# Reshaping a minibinder against bacterial S23 ribosomal protein

The starting design is a 73-residue, three-helix minibinder that rests its first and third helices against the bacterial S23 ribosomal protein.

Target sequence: MTEITDFKDLRIWQKGMDIAKECYFLTKKFPKDELYGMVQQIRRSASSIPANIAEGYGRRTTGEYRRFLSIAQGSVNELQTHLLLAEAVGLCDYEEIKPLITELQSETRMIITLIKKLS

Starting binder: SAEERARRDAPTVVRLFGLLQQVDGVRARIARGEDTPETRAEDARLVAEFRRTAAGLESPRLRRDFEILLAPA

Predicted structure:
């Protein structure tokens, strides 16, 4: 099948890793009583982005790769929602999540572009 | 190359995120008051497995990133 190991593929995965790392740092500051709620939701959705991109790398076909990229895109959308909610309820400030929202929007564009390339 | 290392590390990355979710789950139980010899032993076992798995990463940057993600709050 078509080779999909160009530099762009590495970039979306690395950006996903950076996003997940920053979300773990952000949520370490949250009160401990949020560990079962917002922290878990943010960390789960954040780690799912690079995990699904990595899973797609391990697949044999572009169809399978595209499916995992779609799952990663869903995780990007979910994480953005959780970050905005965390800010809205006062767990963090907008300045703390603004760089993450920007990176998530960039990640969305990169994933969409790659999915179209694989179609 | 960095691209080749990332491809070879991908299965390990998937496993590490699975382990990290288990660690986060046990640590959440401890934080809410389930602080017992059993939960502490499970945390230690998962951390040891996580570190063993991470040692298999070819990328030094990935090894550092996952150690940061493992660190307690």
């Amino acid at each position: 099948m078509t080779e999909i190991t160009d530099f762009k593929d590495l970039r979306i995965w690395q950006k996903g890793m950076d996003i997940a790392k920053e979300c773990y740092f952000l949520t370490k500051k949250f009160p401990k009583d949020e560990l079962y709620g917002m922290v878990q939701q943010i960390r789960r959705s954040a780690s799912s982005i690079p995990a699904n991109i990595a899973e797609g790398y391990g697949r044999r076909t572009t169809g399978e790769y595209r499916r995992f990229l779609s799952i990663a895109q869903g995780s990007v959308n979910e994480l953005q929602t959780h970050l905005l909610l965390a800010e809205a309820v006062g767990l963090c400030d907008y300045e703390e999540i603004k760089p993450l929202i920007t990176e998530l929007q960039s990640e969305t564009r990169m994933i969409i572009t790659l999915i179209k390339k694989l179609s | 190359s960095a691209e080749e290392r990332a491809r070879r590390d991908a299965p390990t990355v998937v496993r590490l995120f699975g382990l990290l979710q288990q660690v986060d789950g046990v640590r959440a139980r401890i934080a809410r008051g389930e602080d017992t010899p059993e939960t502490r032993a499970e945390d230690a076992r998962l951390v040891a497995e996580f570190r063993r798995t991470a040692a298999g990463l070819e990328s030094p940057r990935l090894r550092r990133d996952f150690e940061i993600l493992l660190a307690p709050a």

On binder helix 1, A10, V13, V14 and F17 cover a largely nonpolar patch around the target's W13, M17, P50 and A54. Further along, binder D24 hydrogen-bonds to target Y24 and pairs with target R43. Helix 3 lays L69 against the target's K21 and Y24, while helix 2 stays clear.

All structures and binding outcomes here come from computer models and their evaluation, not from measurements.

## Trial 1: P37->E, E58->S and L62->V

Of these three binder residues, only L62 has a steady partner, the target's W13. The variant is predicted to bind better, and all three substitutions carry forward.

The smaller valine still meets W13, and the other two positions remain out of contact. Nothing in these contacts reveals which substitution helps.

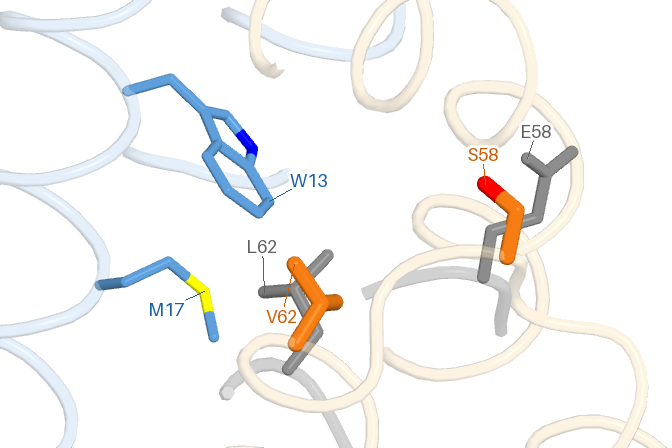
L62->V and E58->S near target W13 and M17, with old side chains in gray, new ones in orange and target residues in blue. In every panel, a dashed line is a polar contact in that particular model; the text follows the consensus of the predictions, so the two can differ.

## Trial 2: A6->G, Q21->H and R29->K

Binder A6 grazes target L10 and Y57, Q21 skims target R44, S47 and S48, and R29 has no regular partner. Predicted binding is worse, so the substitutions are dropped.

The histidine gains a hydrogen bond to target S47, but binder R7 and R32 stop resting on target Y57 and Y36. Glycine's flexibility may loosen helix 1.

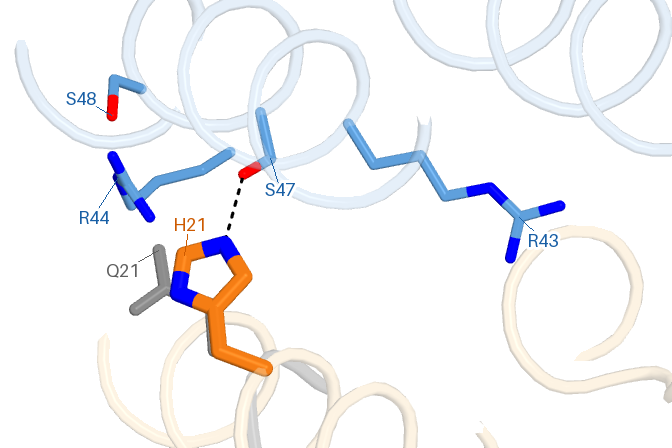
Q21->H beside target R43, R44, S47 and S48.

## Trial 3: A2->Q, R32->V and L69->V

Binder A2 brushes target L10, R32 hydrogen-bonds to target Y36, and L69 lies against target K21 and Y24. This set is predicted to bind worse than the best design so far.

Both valines keep their neighbors, but the hydrogen bond disappears. That loss, or a looser fit from shortening L69, could be responsible.

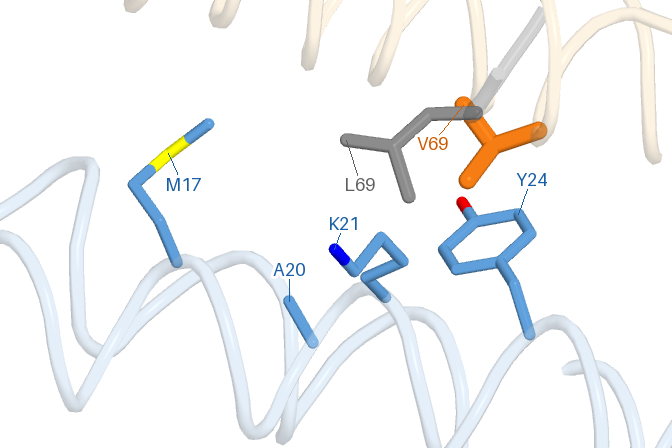
L69->V among target M17, A20, K21 and Y24.

## Trial 4: E3->W, R29->Y and F66->I

Binder E3 lightly touches target D6, F7, L10 and Y57, R29 is free, and F66 covers target M17. The models predict worse binding.

Tryptophan settles against target D9, L10 and Y57, hydrogen-bonding to the last, but isoleucine loses M17. New contacts at the rim may not repay a gap in the center.

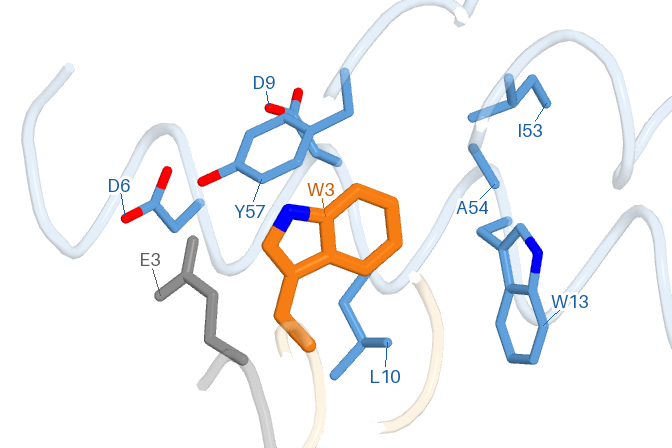
E3->W near target D9, L10 and Y57.

## Trial 5: E3->P and F17->Y

Binder E3 is peripheral, whereas F17 nestles among target M17, S47, P50 and A51. The pair is predicted to bind far worse, and the binder cannot be placed reliably.

Tyrosine's hydroxyl may be costly to bury in this mostly nonpolar pocket, though proline could also disturb the start of the helix.

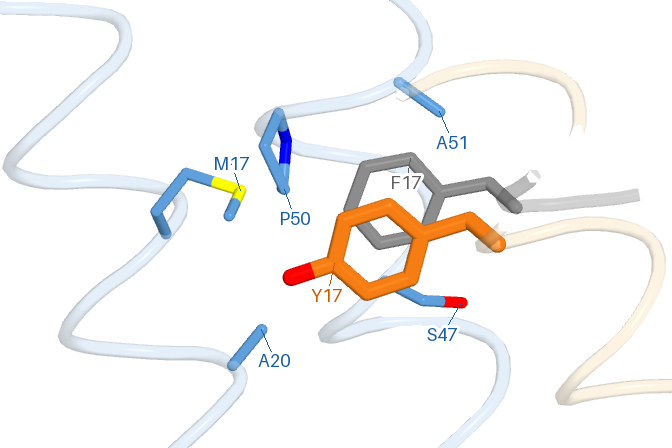
F17->Y with target M17, S47, P50 and A51.

## Trial 6: D24->N and R29->T

Binder D24 hydrogen-bonds to target Y24, while R29 makes no lasting contact. Binding is predicted to be far worse, with no dependable arrangement of the complex.

Asparagine lacks the charge that paired with target R43 in the starting model, and threonine is a poorer helix former than arginine. Either could matter.

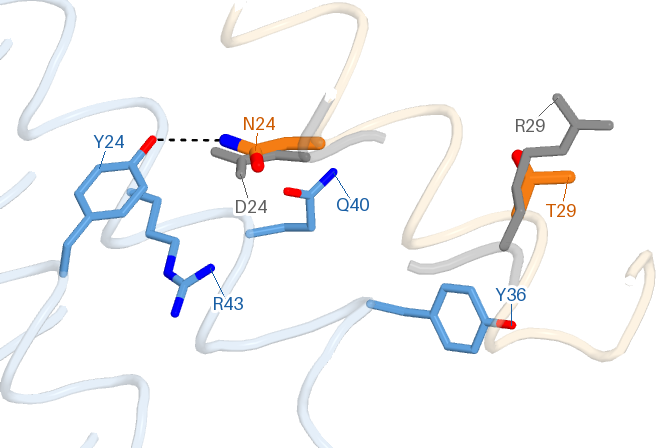
D24->N and R29->T with target Y24, Y36, Q40 and R43.

## Trial 7: D24->E and D65->I

Binder D24 bonds to target Y24, and D65 lies on target M17 while forming a salt bridge with target K21. The result is predicted to bind worse, and its position is uncertain.

Glutamate keeps the charge but may reach too far, while isoleucine cannot pair with a lysine's charge.

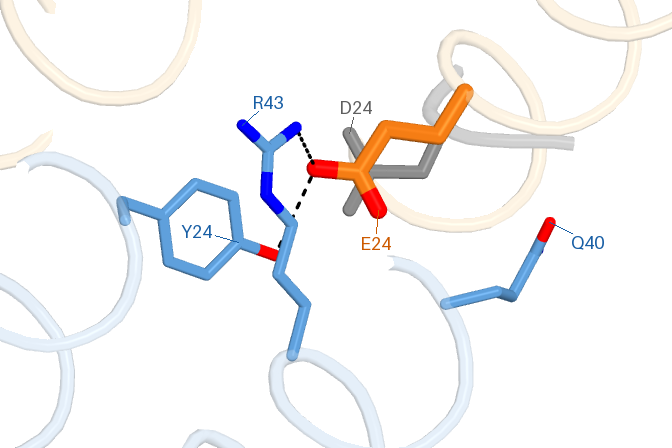
D24->E near target Y24, Q40 and R43.

## Trial 8: E3->R, A31->G and A73->L

All three binder residues make glancing contacts: E3 around target D6 and F7, A31 with target K32 and L35, and A73 with target K28. The prediction is worse binding.

The replacements find no firm partners, and binder R7 and R32 lose their packing. As in trial 2, a glycine in helix 1 is a plausible cause.

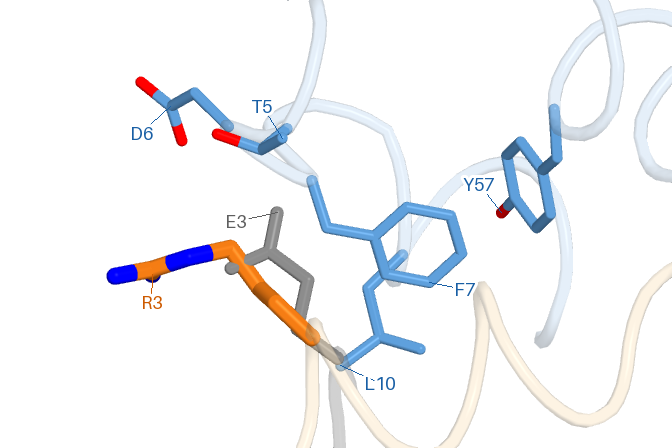
E3->R beside target T5, D6 and F7.

## Trial 9: A10->T, F17->Y and L69->I

Binder A10 just reaches target A54, F17 fills the pocket by target P50, and L69 leans on target K21 and Y24. Together the substitutions are predicted to bind far worse, leaving no trustworthy pose.

Tyrosine is again a suspect, although threonine and isoleucine both branch near the backbone and may fit poorly too.

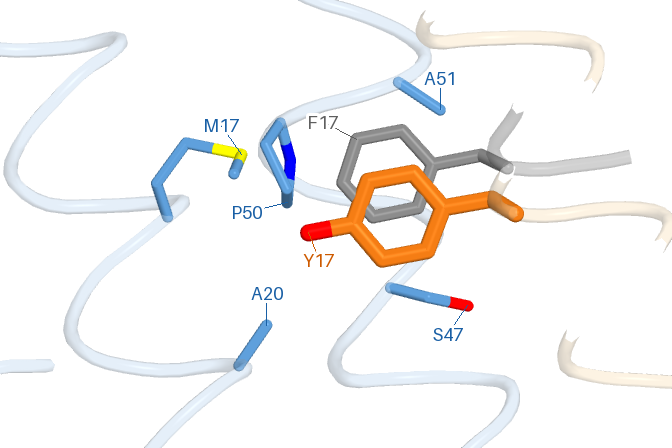
F17->Y among target M17, A20, S47, P50 and A51.

## Trial 10: R29->G and E34->R

Neither binder R29 nor E34, in the following loop, touches the target consistently. This variant is predicted to bind worse, and its placement is unresolved.

Contacts offer no explanation, but glycine might destabilize the end of helix 1.

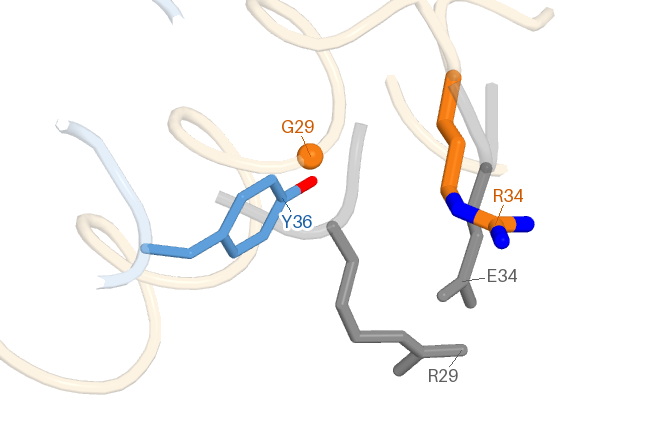
R29->G and E34->R with target Y36.

## Trial 11: P72->L

Binder P72, at the end of helix 3, only grazes target K28. With leucine there, the binder is predicted to bind far better and becomes the best design so far.

L72 lies against the target's Y24 and F25. Binder L69 gains target A20, while I68 gives up F25. Leucine probably covers the two aromatic rings well, and it restores a backbone NH that may steady the last helical turn.

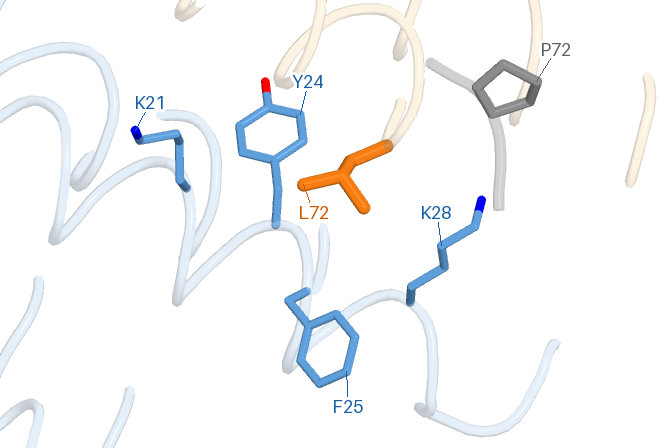
P72->L near target K21, Y24, F25 and K28, with the old binder laid onto the new pose.

## Trial 12: A44->R

Binder A44 sits on helix 2, away from the target. Predicted binding is about the same, and the substitution is not kept.

Arginine finds no partner either, which probably explains the indifference.

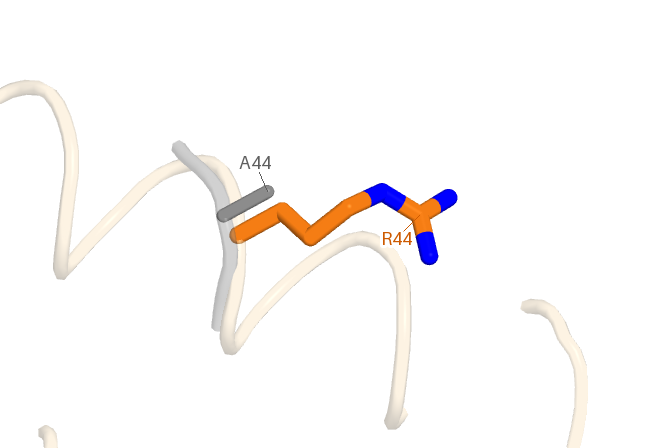
A44->R, with no target residue close enough to draw.

## Trial 13: I68->D

Binder I68 now rests against target K21. Aspartate is predicted to bind about equally well, so isoleucine stays.

D68 forms a salt bridge with that lysine, and binder D9 and A10 pick up target F7. Trading nonpolar contact for a charge pair may simply be an even exchange.

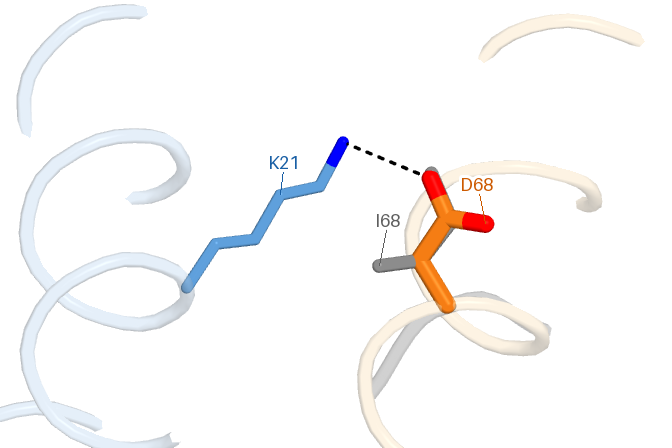
I68->D beside target K21.

## Trial 14: Q21->E and L72->P

Binder Q21 skims target R44 and S47, and L72 covers target Y24 and F25. The variant is predicted to bind far worse, with no reliable docking.

Undoing trial 11 probably accounts for much of this, though the glutamate's share cannot be separated.

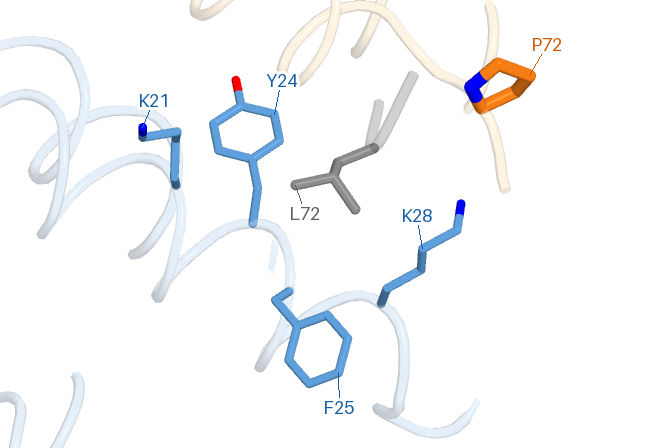
L72->P near target Y24 and F25, with the variant laid onto the earlier design's pose.

## Trial 15: L20->F, R61->S and L69->V

Binder L20 and L69 both contact target Y24, with L69 also reaching target A20 and K21. Binder R61 meets target Q14. Far worse binding is predicted, and the modelled pose is doubtful.

Enlarging one leucine and shrinking the other may spoil the fit around Y24.

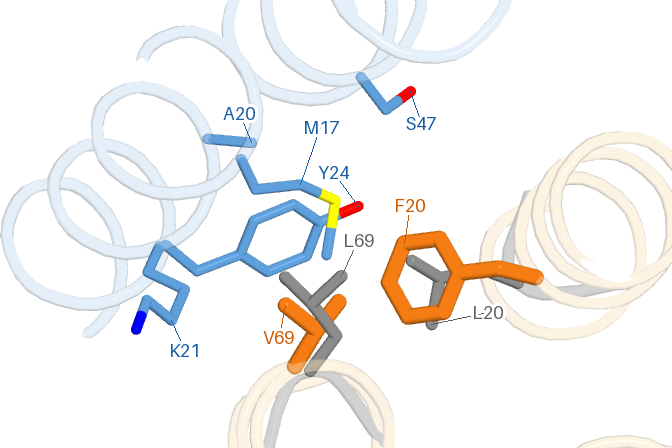
L69->V and L20->F around target A20, K21 and Y24.

## Trial 16: R32->Y and I68->Y

Binder R32 lies on and hydrogen-bonds to target Y36, while I68 touches target K21. Predicted binding hardly changes, and neither tyrosine is retained.

Both keep those partners, and Y32 hydrogen-bonds to the backbone of target D33 and Y36. These positions appear to accept varied chemistry.

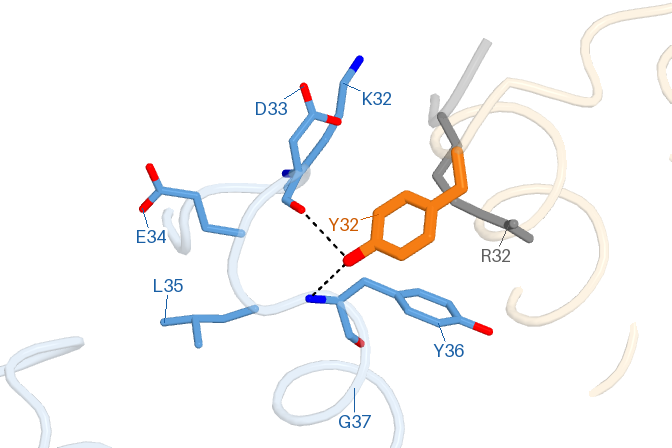
R32->Y alongside target D33 and Y36.

## Trial 17: Q21->L, R32->A and A44->R

Binder Q21 brushes target R44 and S47, R32 holds target Y36, and A44 touches nothing on the target. The trio is predicted to bind much as before and is set aside.

L21 and A32 make only light contacts, while binder R29 gains a backbone hydrogen bond to Y36. The R32 side chain looks dispensable here.

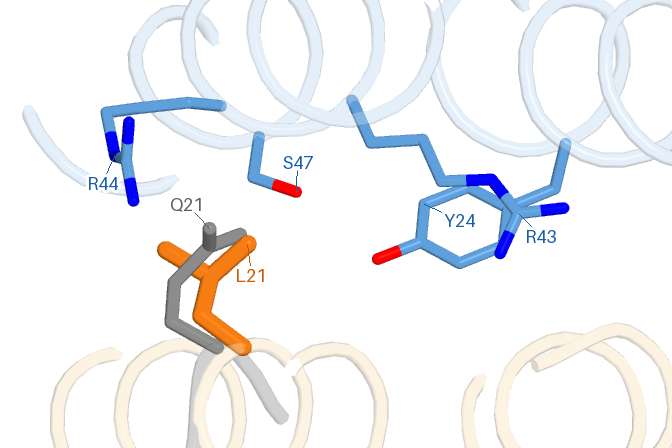
Q21->L near target Y24, R43, R44 and S47.

## Trial 18: F17->Y and D65->Y

Binder F17 occupies the pocket by target M17 and P50, and D65 pairs with target K21. This combination is predicted to bind worse.

The binder shifts: Y17 hydrogen-bonds to target H82, Y65 meets target L84, L85 and A88, and helix 3 loses contacts with target W13 and M17. Every variant carrying F17->Y fares worse, suggesting that the pocket disfavors the hydroxyl, although that substitution is never tested alone.

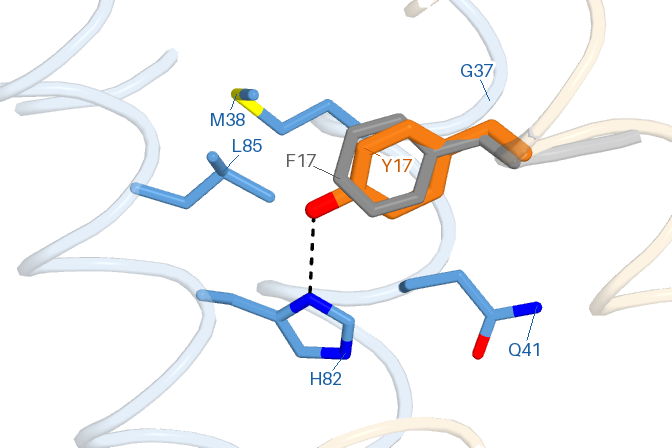
F17->Y with target G37, M38, Q41, H82 and L85, with the old binder laid onto the new pose.

## Trial 19: P11->R and A44->R

Neither binder P11, inside helix 1, nor A44 has a steady target contact. The variant is predicted to bind better, and both substitutions are kept.

The arginines stay out of contact, but binder D9 and A10 now rest on target F7, and D9 forms a salt bridge with target K8. Since A44->R alone made little difference, P11->R is the likelier contributor. Removing proline may regularize the helix and position its neighbors better.

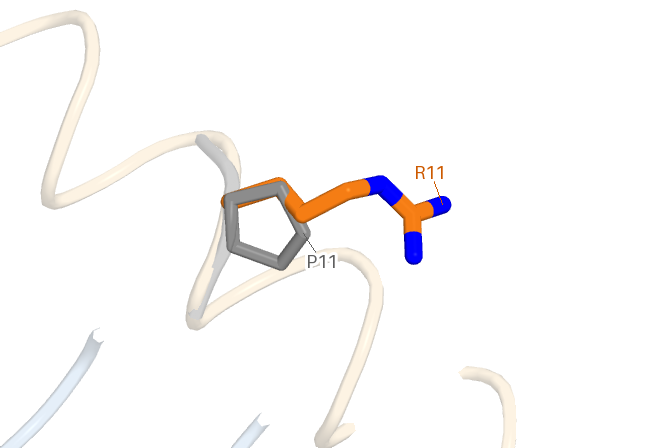
P11->R, with no target residue near enough to show.

## The final design

The overall best design carries P11->R, P37->E, A44->R, E58->S, L62->V and P72->L. It is predicted to bind far better than the start, with a confidently modelled interface.

Final binder: SAEERARRDARTVVRLFGLLQQVDGVRARIARGEDTEETRAEDRRLVAEFRRTAAGLSSPRVRRDFEILLALA

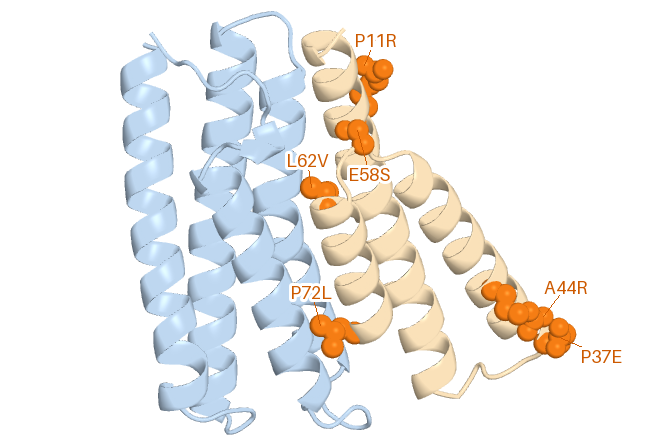
The final complex, with the target in pale blue, the binder in pale orange and side chains that differ from the start as orange spheres.

## What this target wants

The predictions favor a nonpolar face spread over two helices. Small binder residues A10, V13 and V62 cover the region around target F7, W13 and A54, while phenylalanines at 17 and 66 meet target M17. Leucines at 20, 69 and 72 surround target Y24, with the clearest evidence for L72, which also reaches target F25.

Around that face, the favored design has aspartates at 9, 24 and 65 opposite the target's K8, R43 and K21. Binder positions 32, 44 and 68 appear tolerant.

The models argue against proline at binder position 72 and probably at 11. They also suggest avoiding added glycines in helix 1, tyrosine at 17, valine or isoleucine at 69, and replacement of D24 or D65, though these warnings all come from substitutions tested in groups.